The starting design was a 63-residue minibinder, two helices flanking a long strand, set against Protein U, a bacterial protein. Its strand lay between two stretches of the target and paired with both through backbone hydrogen bonds, while a helix rested on either side. All structures and outcomes here were computed by a predictive model, and none was measured at the bench.

Target sequence: MSRFPSRSLLLTAAVSSLALGGTLWVKPALAGTATDNITVGANVPASCVINSQSIDFGAYNAGTGNPTSASLGVNCTTGASAVITLSQGSNADTGSTDAAPLRRMKLTTGNNYLSYNLYHDNSHSIVWGNTTDSGKPYTGAGTTQTFTVYAKMMQGVTSGAAAGSYSDTVVATITY

Starting binder: QELYPASPAELEAIERRLDEIARELEGAAAGTRRAVILIYGGISPESRRRLEARLRRVQERSQ

Computed backbone of the complex, before any changes:
């Protein structure tokens, strides 16, 4: 390709040495730009937030077991694969396991208990446990999502239910 | 009328329990996050507000 008049111009023959030695002449660069791909990778670590909540059963009704529910708020990074598990509580009954909790509330000033459980379903048939298989799977959407925790007390308790305030604490864990 | 009005001592016991659990949760392992679900039998609206305020503080510490 090409050449120019430079202003030194016209330094042709002897200046040919200069022109040749003056390889400073700029050529039109239609030479293609050489490009190559640079792989740019970044990882966004999965991150989750889970909110604390309360469940108030109200006054015990042996006929119904006081079915109720609460909404558990969760926010995980979009695409995060997570499982929400619920502990056996602080007052679990003999024979309670992580896969099949036997939960109890305890009288705050005594040794009386009221059995209850936490469920995946509004029919109170599938206990929400503390193992992967008994937990709730969730894929993060990058926004707060709510999960309903269904709760019910044991029906038919008539003789051991001392009056007073009962409570329990359950740890909700999101593993991602 | 309130069904199971908690005494001041009962409320303090529940709040101490919540604080104990909050301290246990501060060391969350990588790939986990935890929260507290407080389960109770009927309390006055005033007592409920107090416990819910404590739950919010527990939540803030576990962030």
């Amino acid at each position: 390709m090409s050449r120019f008049p430079s202003r030194s111009l016209l330094l042709t023959a002897a200046v040919s040495s200069l022109a040749l030695g003056g390889t400073l002449w700029v050529k039109p660069a239609l030479a293609g730009t050489a490009t190559d791909n640079i792989t740019v990778g970044a990882n966004v670590p999965a991150s989750c937030v889970i909110n604390s909540q309360s469940i108030d059963f109200g006054a015990y009704n042996a006929g119904t077991g006081n079915p109720t529910s609460a909404s558990l708020g969760v926010n995980c990074t979009t695409g995060a694969s997570a499982v929400i598990t619920l502990s056996q509580g602080s007052n679990a009954d003999t024979g309670s396991t992580d896969a099949a909790p036997l939960r109890r509330m305890k009288l705050t000033t005594g040794n009386n208990y009221l059995s209850y459980n936490l469920y995946h379903d509004n029919s109170h048939s599938i206990v929400w446990g503390n193992t992967t298989d008994s937990g709730k799977p969730y894929t993060g959407a990058g926004t707060t999502q709510t999960f309903t925790v269904y709760a019910k007390m044991m029906q038919g308790v008539t003789s051991g239910a001392a009056a007073g305030s009962y409570s329990d604490t359950v740890v909700a864990t999101i593993t991602y | 009328q309130e069904l199971y009005p908690a005494s001041p001592a009962e409320l303090e016991a529940i709040e101490r329990r919540l604080d104990e659990i909050a301290r246990e949760l501060e060391g969350a392992a990588a790939g986990t996050r935890r929260a507290v679900i407080l389960i109770y039998g009927g309390i006055s609206p005033e007592s409920r507000r107090r416990l819910e305020a404590r739950l919010r503080r527990v939540q803030e510490r576990s962030q």

The binder's strand, T32 to G41, had target residues S52 to F57 along one edge and Y166 to I174 along the other. Each round made replacements in the best design so far, called the parent, and they were carried forward only if the variant was predicted to beat it.

In round 1, our calculations indicated that A35L+V58N was roughly neutral toward complex formation. The binder's A35, early in the strand, touched target I50, N51 and S52. Leucine kept these contacts and added side-chain packing on A172, suggesting room for a larger nonpolar group. Position 58, in the second helix, made no lasting target contact with either side chain.

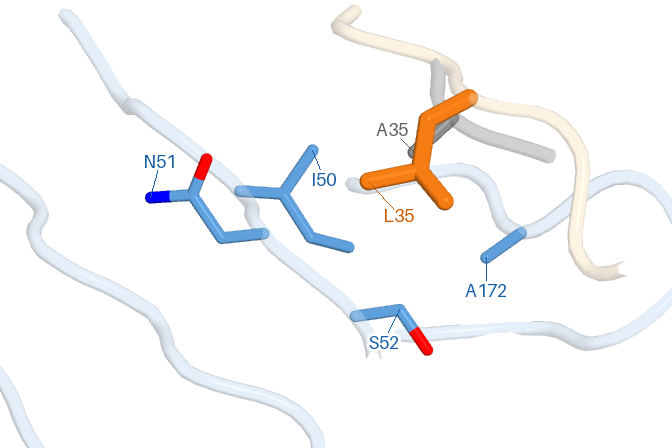
A35L beside target I50, N51, S52 and A172, with the old side chain gray, the new one orange and target residues blue. In every panel, a dashed line is a polar contact in that particular model; a bond that most other predictions lack is treated as absent in the text.

Round 2's A35K+L38F variant, set against the parent, was a weaker predicted binder. Lysine held on to target I50 but left N51 and S52. Further along the strand, phenylalanine reached target T169, while the backbone bonds from binder positions 36 and 38 to target Q53 disappeared. Frayed strand pairing may explain the decline, though either replacement could have caused it.

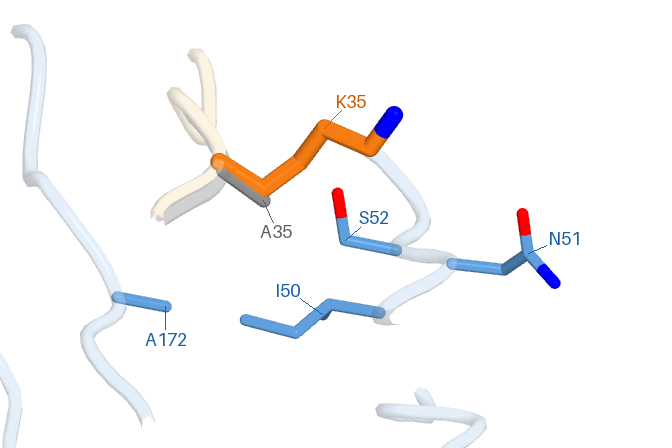
A35K with target I50, N51, S52 and A172.

With V36H in place in round 3, the binder appeared in the model to underperform the parent by a wide margin. Histidine kept valine's backbone bonds to target S52 and Q53, so the contacts offered no explanation. A polar ring may simply fit this strand position less well than a branched aliphatic side chain.

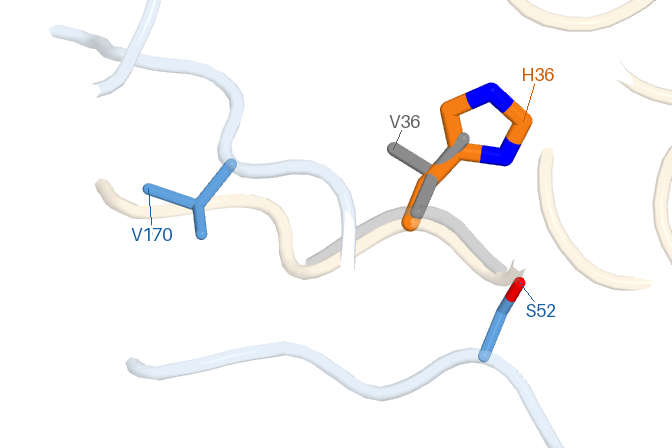
V36H with target S52 and V170.

Against the target, round 4's L18F variant was predicted to perform far worse than the parent. L18, in the first helix, only grazed target T169, and phenylalanine made no stable contact. Losing so faint a touch hardly explains the drop; the ring may have disturbed the binder's own packing.

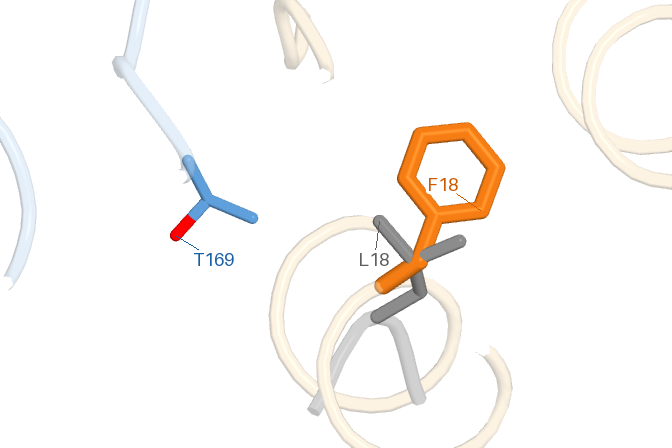
L18F near target T169.

Calculations for round 5 indicated that T32L+I39Y disfavored complex formation. Leucine at the start of the strand lay against target T175, as threonine had. I39 sat in a largely hydrophobic pocket formed by target I55, F57, M105, Y116 and D168. Tyrosine traded the packing on M105 and D168 for L118 and V170. Its bulk and hydroxyl plausibly suited the pocket poorly, but it was not tested alone.

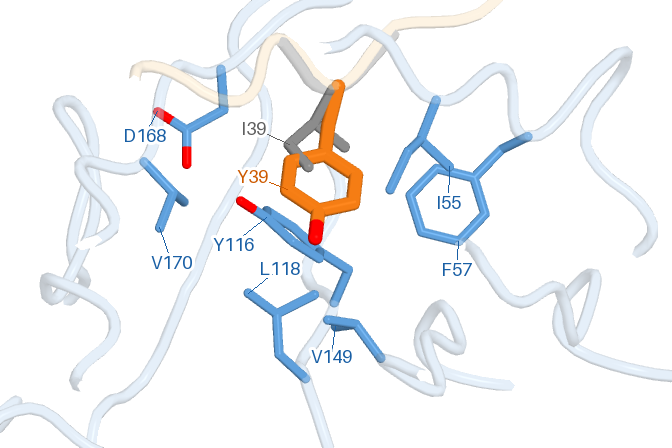
I39Y among target I55, F57, Y116, L118, V149, D168 and V170.

The A35I variant of round 6 was computed to be about equivalent to the parent as a binder. Like leucine, isoleucine preserved alanine's contacts and added packing on target A172. The site evidently accepted extra hydrocarbon without rewarding it.

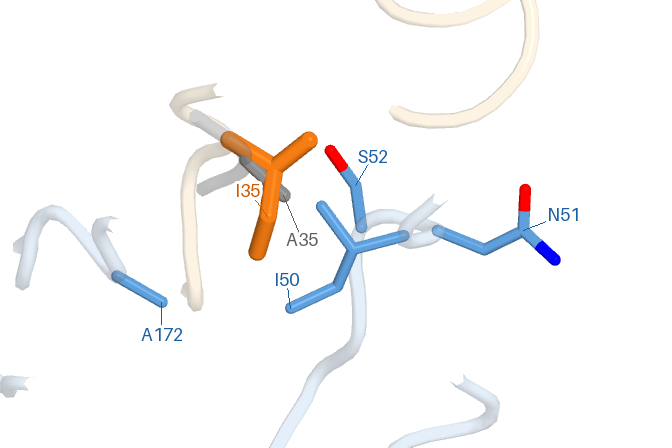
A35I with target I50, N51, S52 and A172.

With G42V+L55S in round 7, the modelled binder fell far short of the parent. Valine, just past the strand, kept glycine's backbone bond to target G58 and added one to Y60. In the second helix, serine gave up leucine's packing on target S52, Q53 and S54. The whole binder shifted, pulling its Y4 off target A163 and G164. Valine could have strained the loop, or serine could have unseated the helix.

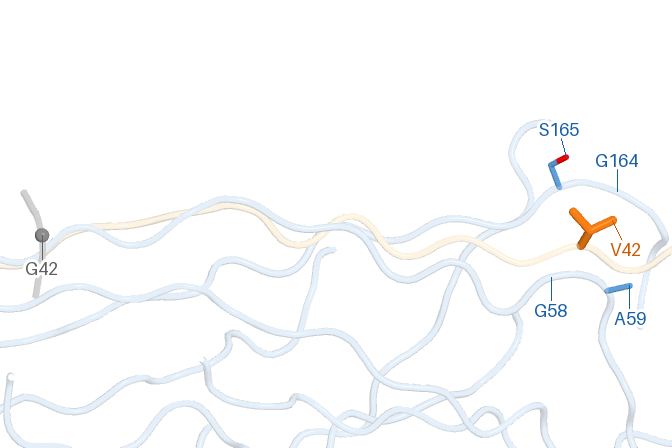
G42V with target G58, A59, G164 and S165, the old binder overlaid on the new pose.

In round 8, G31V was predicted to perform much worse against the target than the parent. G31, in the loop entering the strand, made a backbone bond to the target's last residue, Y176. Valine kept it and packed against Y176 too, but the binder's R33 lost its hydrogen bond to that residue, and contacts from both helices slipped. Valine's branching next to the backbone may have been awkward for this loop.

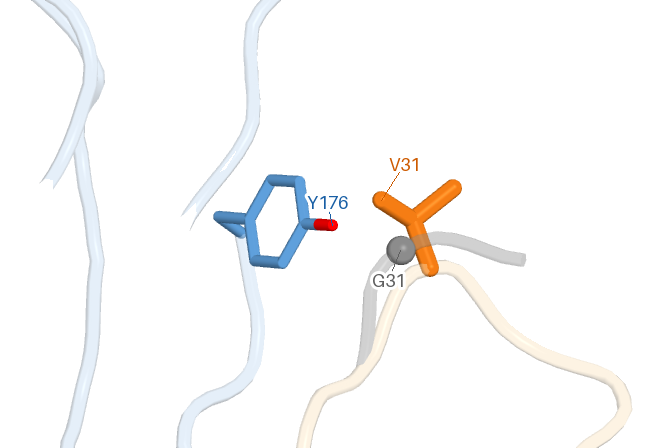
G31V beside target Y176.

Our calculations found round 9's Y4I+R33G about neutral for complex formation. Near the binder's N-terminus, isoleucine retained tyrosine's contact with target A163 but not G164. Glycine at 33 lost arginine's hydrogen bond to target Y176 and kept the backbone pairing with I174. The arginine's bond therefore seemed dispensable, making its loss an unlikely explanation for round 8.

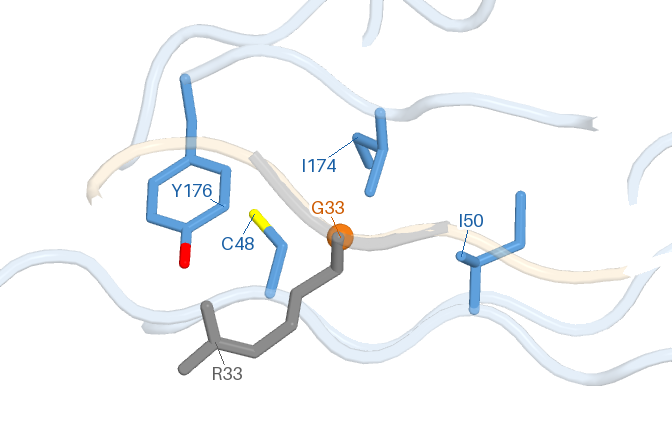
R33G with target C48, I50, I174 and Y176.

Round 10's R17M+L55A variant was a weaker binder than the parent in the prediction. Methionine in the first helix could not maintain arginine's hydrogen bond to target S90. Alanine only brushed target S52, where leucine had covered S52 through S54. Both variants that shortened L55 thus lost ground, which hints that its reach mattered, although each carried another replacement.

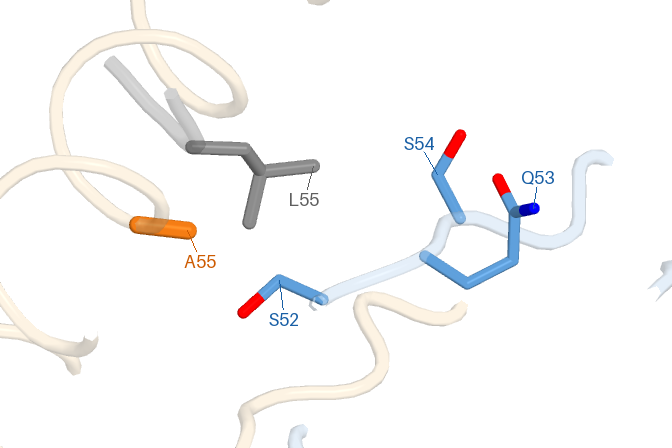
L55A with target S52, Q53 and S54.

With G31N in round 11, the binder appeared by calculation to match the parent. Asparagine, like valine, kept the backbone bond to target Y176 and added packing there. So glycine was not essential. Asparagine readily adopts backbone angles that glycine allows and valine resists, a likely reason for the difference.

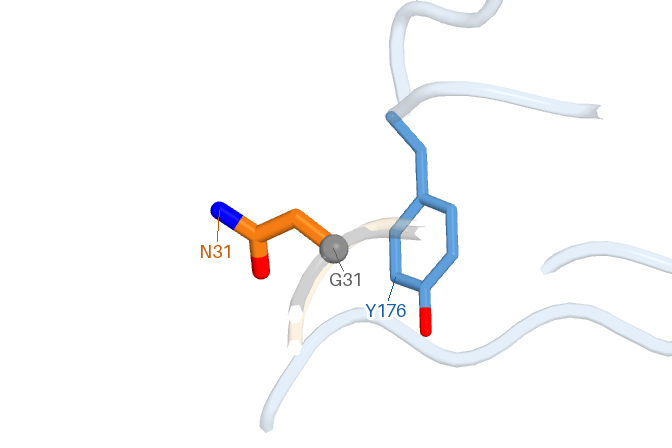
G31N beside target Y176.

Against the target, round 12's I21L variant was predicted to perform better than the parent, and it became the new parent. Both side chains reached from the first helix to target T169, while the binder's Y40 gained a hydrogen bond to target S54. Leucine generally suits helices better than isoleucine, but the unchanged local contact left the cause uncertain.

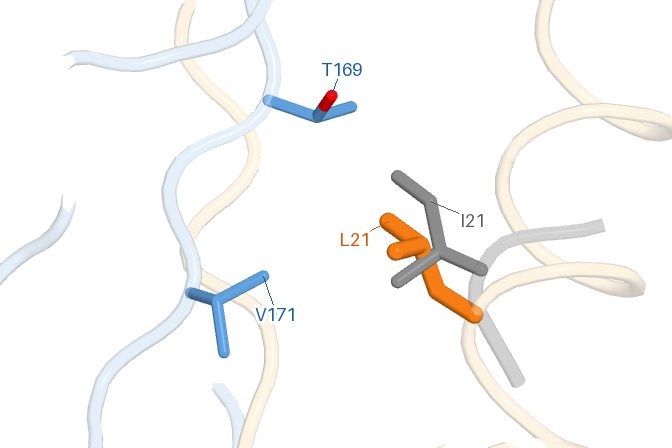
I21L with target T169 and V171.

For round 13, calculations indicated that V36I made little difference to complex formation. The backbone bonds to target S52 and Q53 held. The binder's L21 moved from target T169 to V171, where L25 joined it. Together with round 3, this suggested that position 36 prefers a branched, nonpolar residue, as strands often do.

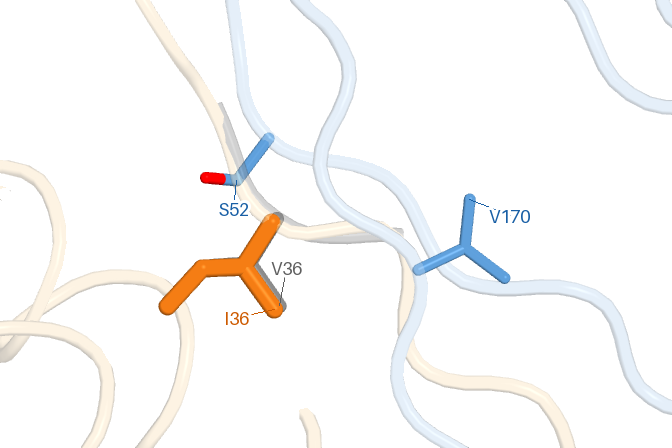
V36I with target S52 and V170.

Round 14's I39V variant, set against the parent, was an equivalent predicted binder. Though a carbon shorter, valine touched the same pocket residues and kept the backbone bond to target D168. A compact aliphatic group seemed sufficient here.

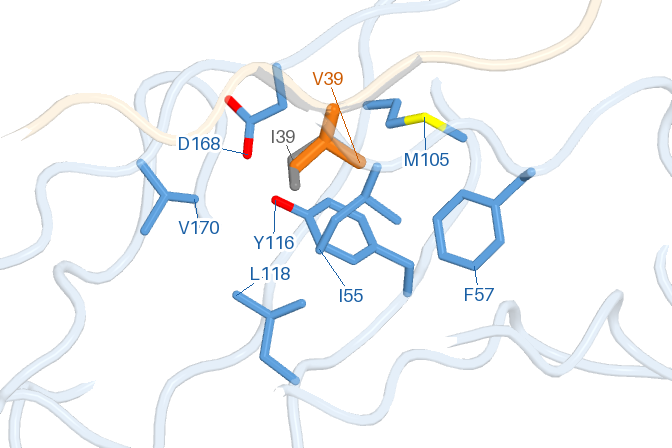
I39V among target I55, F57, M105, Y116, L118, D168 and V170.

With S62L in round 15, the binder was expected to outbind the parent, and the replacement was kept. Neither residue, at the end of the second helix, made steady contact with the target. Elsewhere, the binder's L21 and L25 settled on target V171, while its E10 and Y40 lost hydrogen bonds to target T108 and S54. Similar V171 packing had brought no gain in round 13, so an indirect effect, perhaps a steadier helix, is as plausible.

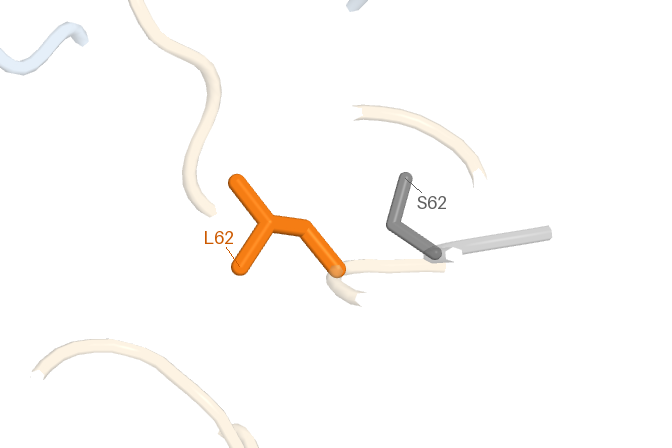
S62L, with no target residue close enough to be drawn.

In round 16, Y40T+I43F was predicted to perform better against the target than the parent, and both replacements went forward. Threonine preserved the strand's backbone bonds to target I55 and F57 and exchanged tyrosine's side-chain contacts for a hydrogen bond to D56. In the following loop, isoleucine had scarcely reached target D56, whereas phenylalanine lay across T108, S165, Y166 and S167. A strand-friendly polar residue and a ring covering more surface are both credible contributors, and no variant separated them.

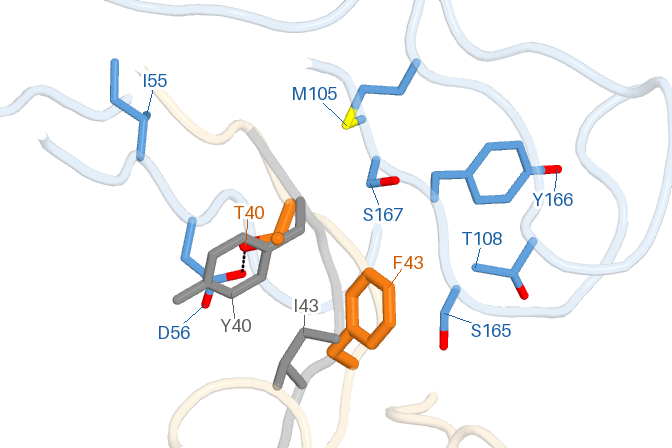
Y40T+I43F with target I55, D56, M105, T108, S165, Y166 and S167.

Our calculations indicated that L21I, in round 17, was about neutral toward complex formation. Restoring isoleucine moved this position's contact from target V171 back to T169. Leucine's earlier advantage was no longer evident, so it may have depended on the rest of the sequence.

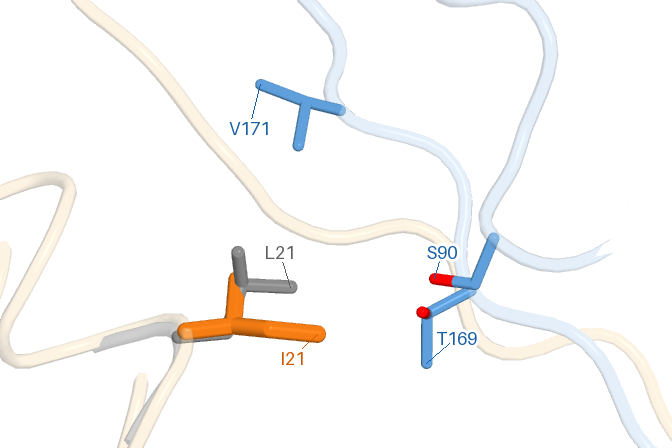
L21I with target S90, T169 and V171.

Round 18's Q63M variant was modelled as an equivalent binder to the parent. The binder's last residue skimmed target V49 and N51 as glutamine, and only V49 as methionine. It probably sat too far out for its chemistry to matter.

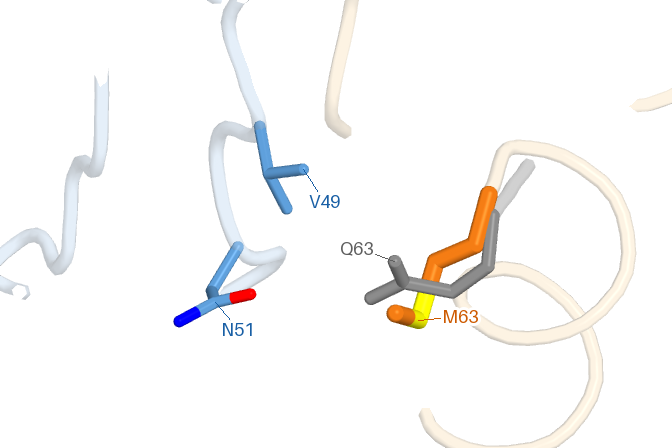
Q63M near target V49 and N51.

The best design was therefore the one from round 16, carrying I21L+Y40T+I43F+S62L. It was predicted to bind far better than the starting design, and its modelled interface was a confident one.

Final binder: QELYPASPAELEAIERRLDELARELEGAAAGTRRAVILITGGFSPESRRRLEARLRRVQERLQ

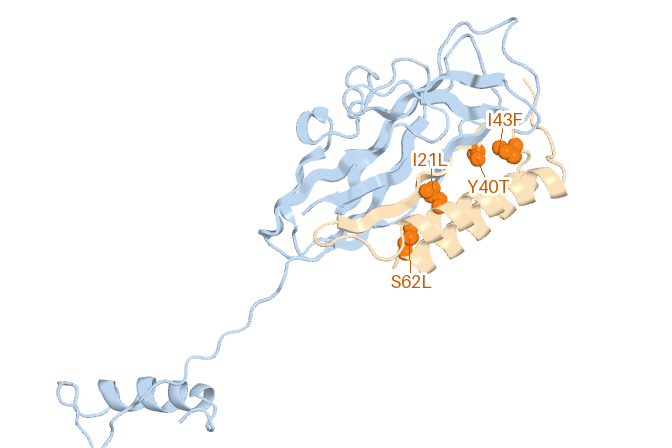
The final complex, with the target pale blue, the binder pale orange and the side chains that differ from the start as orange spheres.

For this target, the predictions favor a binder strand that stays paired along both edges, from position 31 at target Y176 to position 42 at target G58. Its side chains are best kept aliphatic where they were tested in the middle: alanine, leucine or isoleucine at 35, valine or isoleucine at 36, and isoleucine or valine at 39, in the pocket around target I55, F57, M105 and Y116. At the strand's far end, they favor the combination of threonine at 40, bonding to target D56, and phenylalanine at 43, spread over target T108 and S165 to S167.

On the flanks, the models support leucine or isoleucine at 21 near target T169 and V171, leucine at 55 over target S52 to S54, and leucine at 62, away from the interface. They argue against valine at 31, where glycine or asparagine serves, against histidine at 36 and against phenylalanine at 18. Less firmly, since each was tested only in a pair, they discourage lysine at 35, aromatic rings at 38 or 39, valine at 42, methionine at 17 and a short side chain at 55.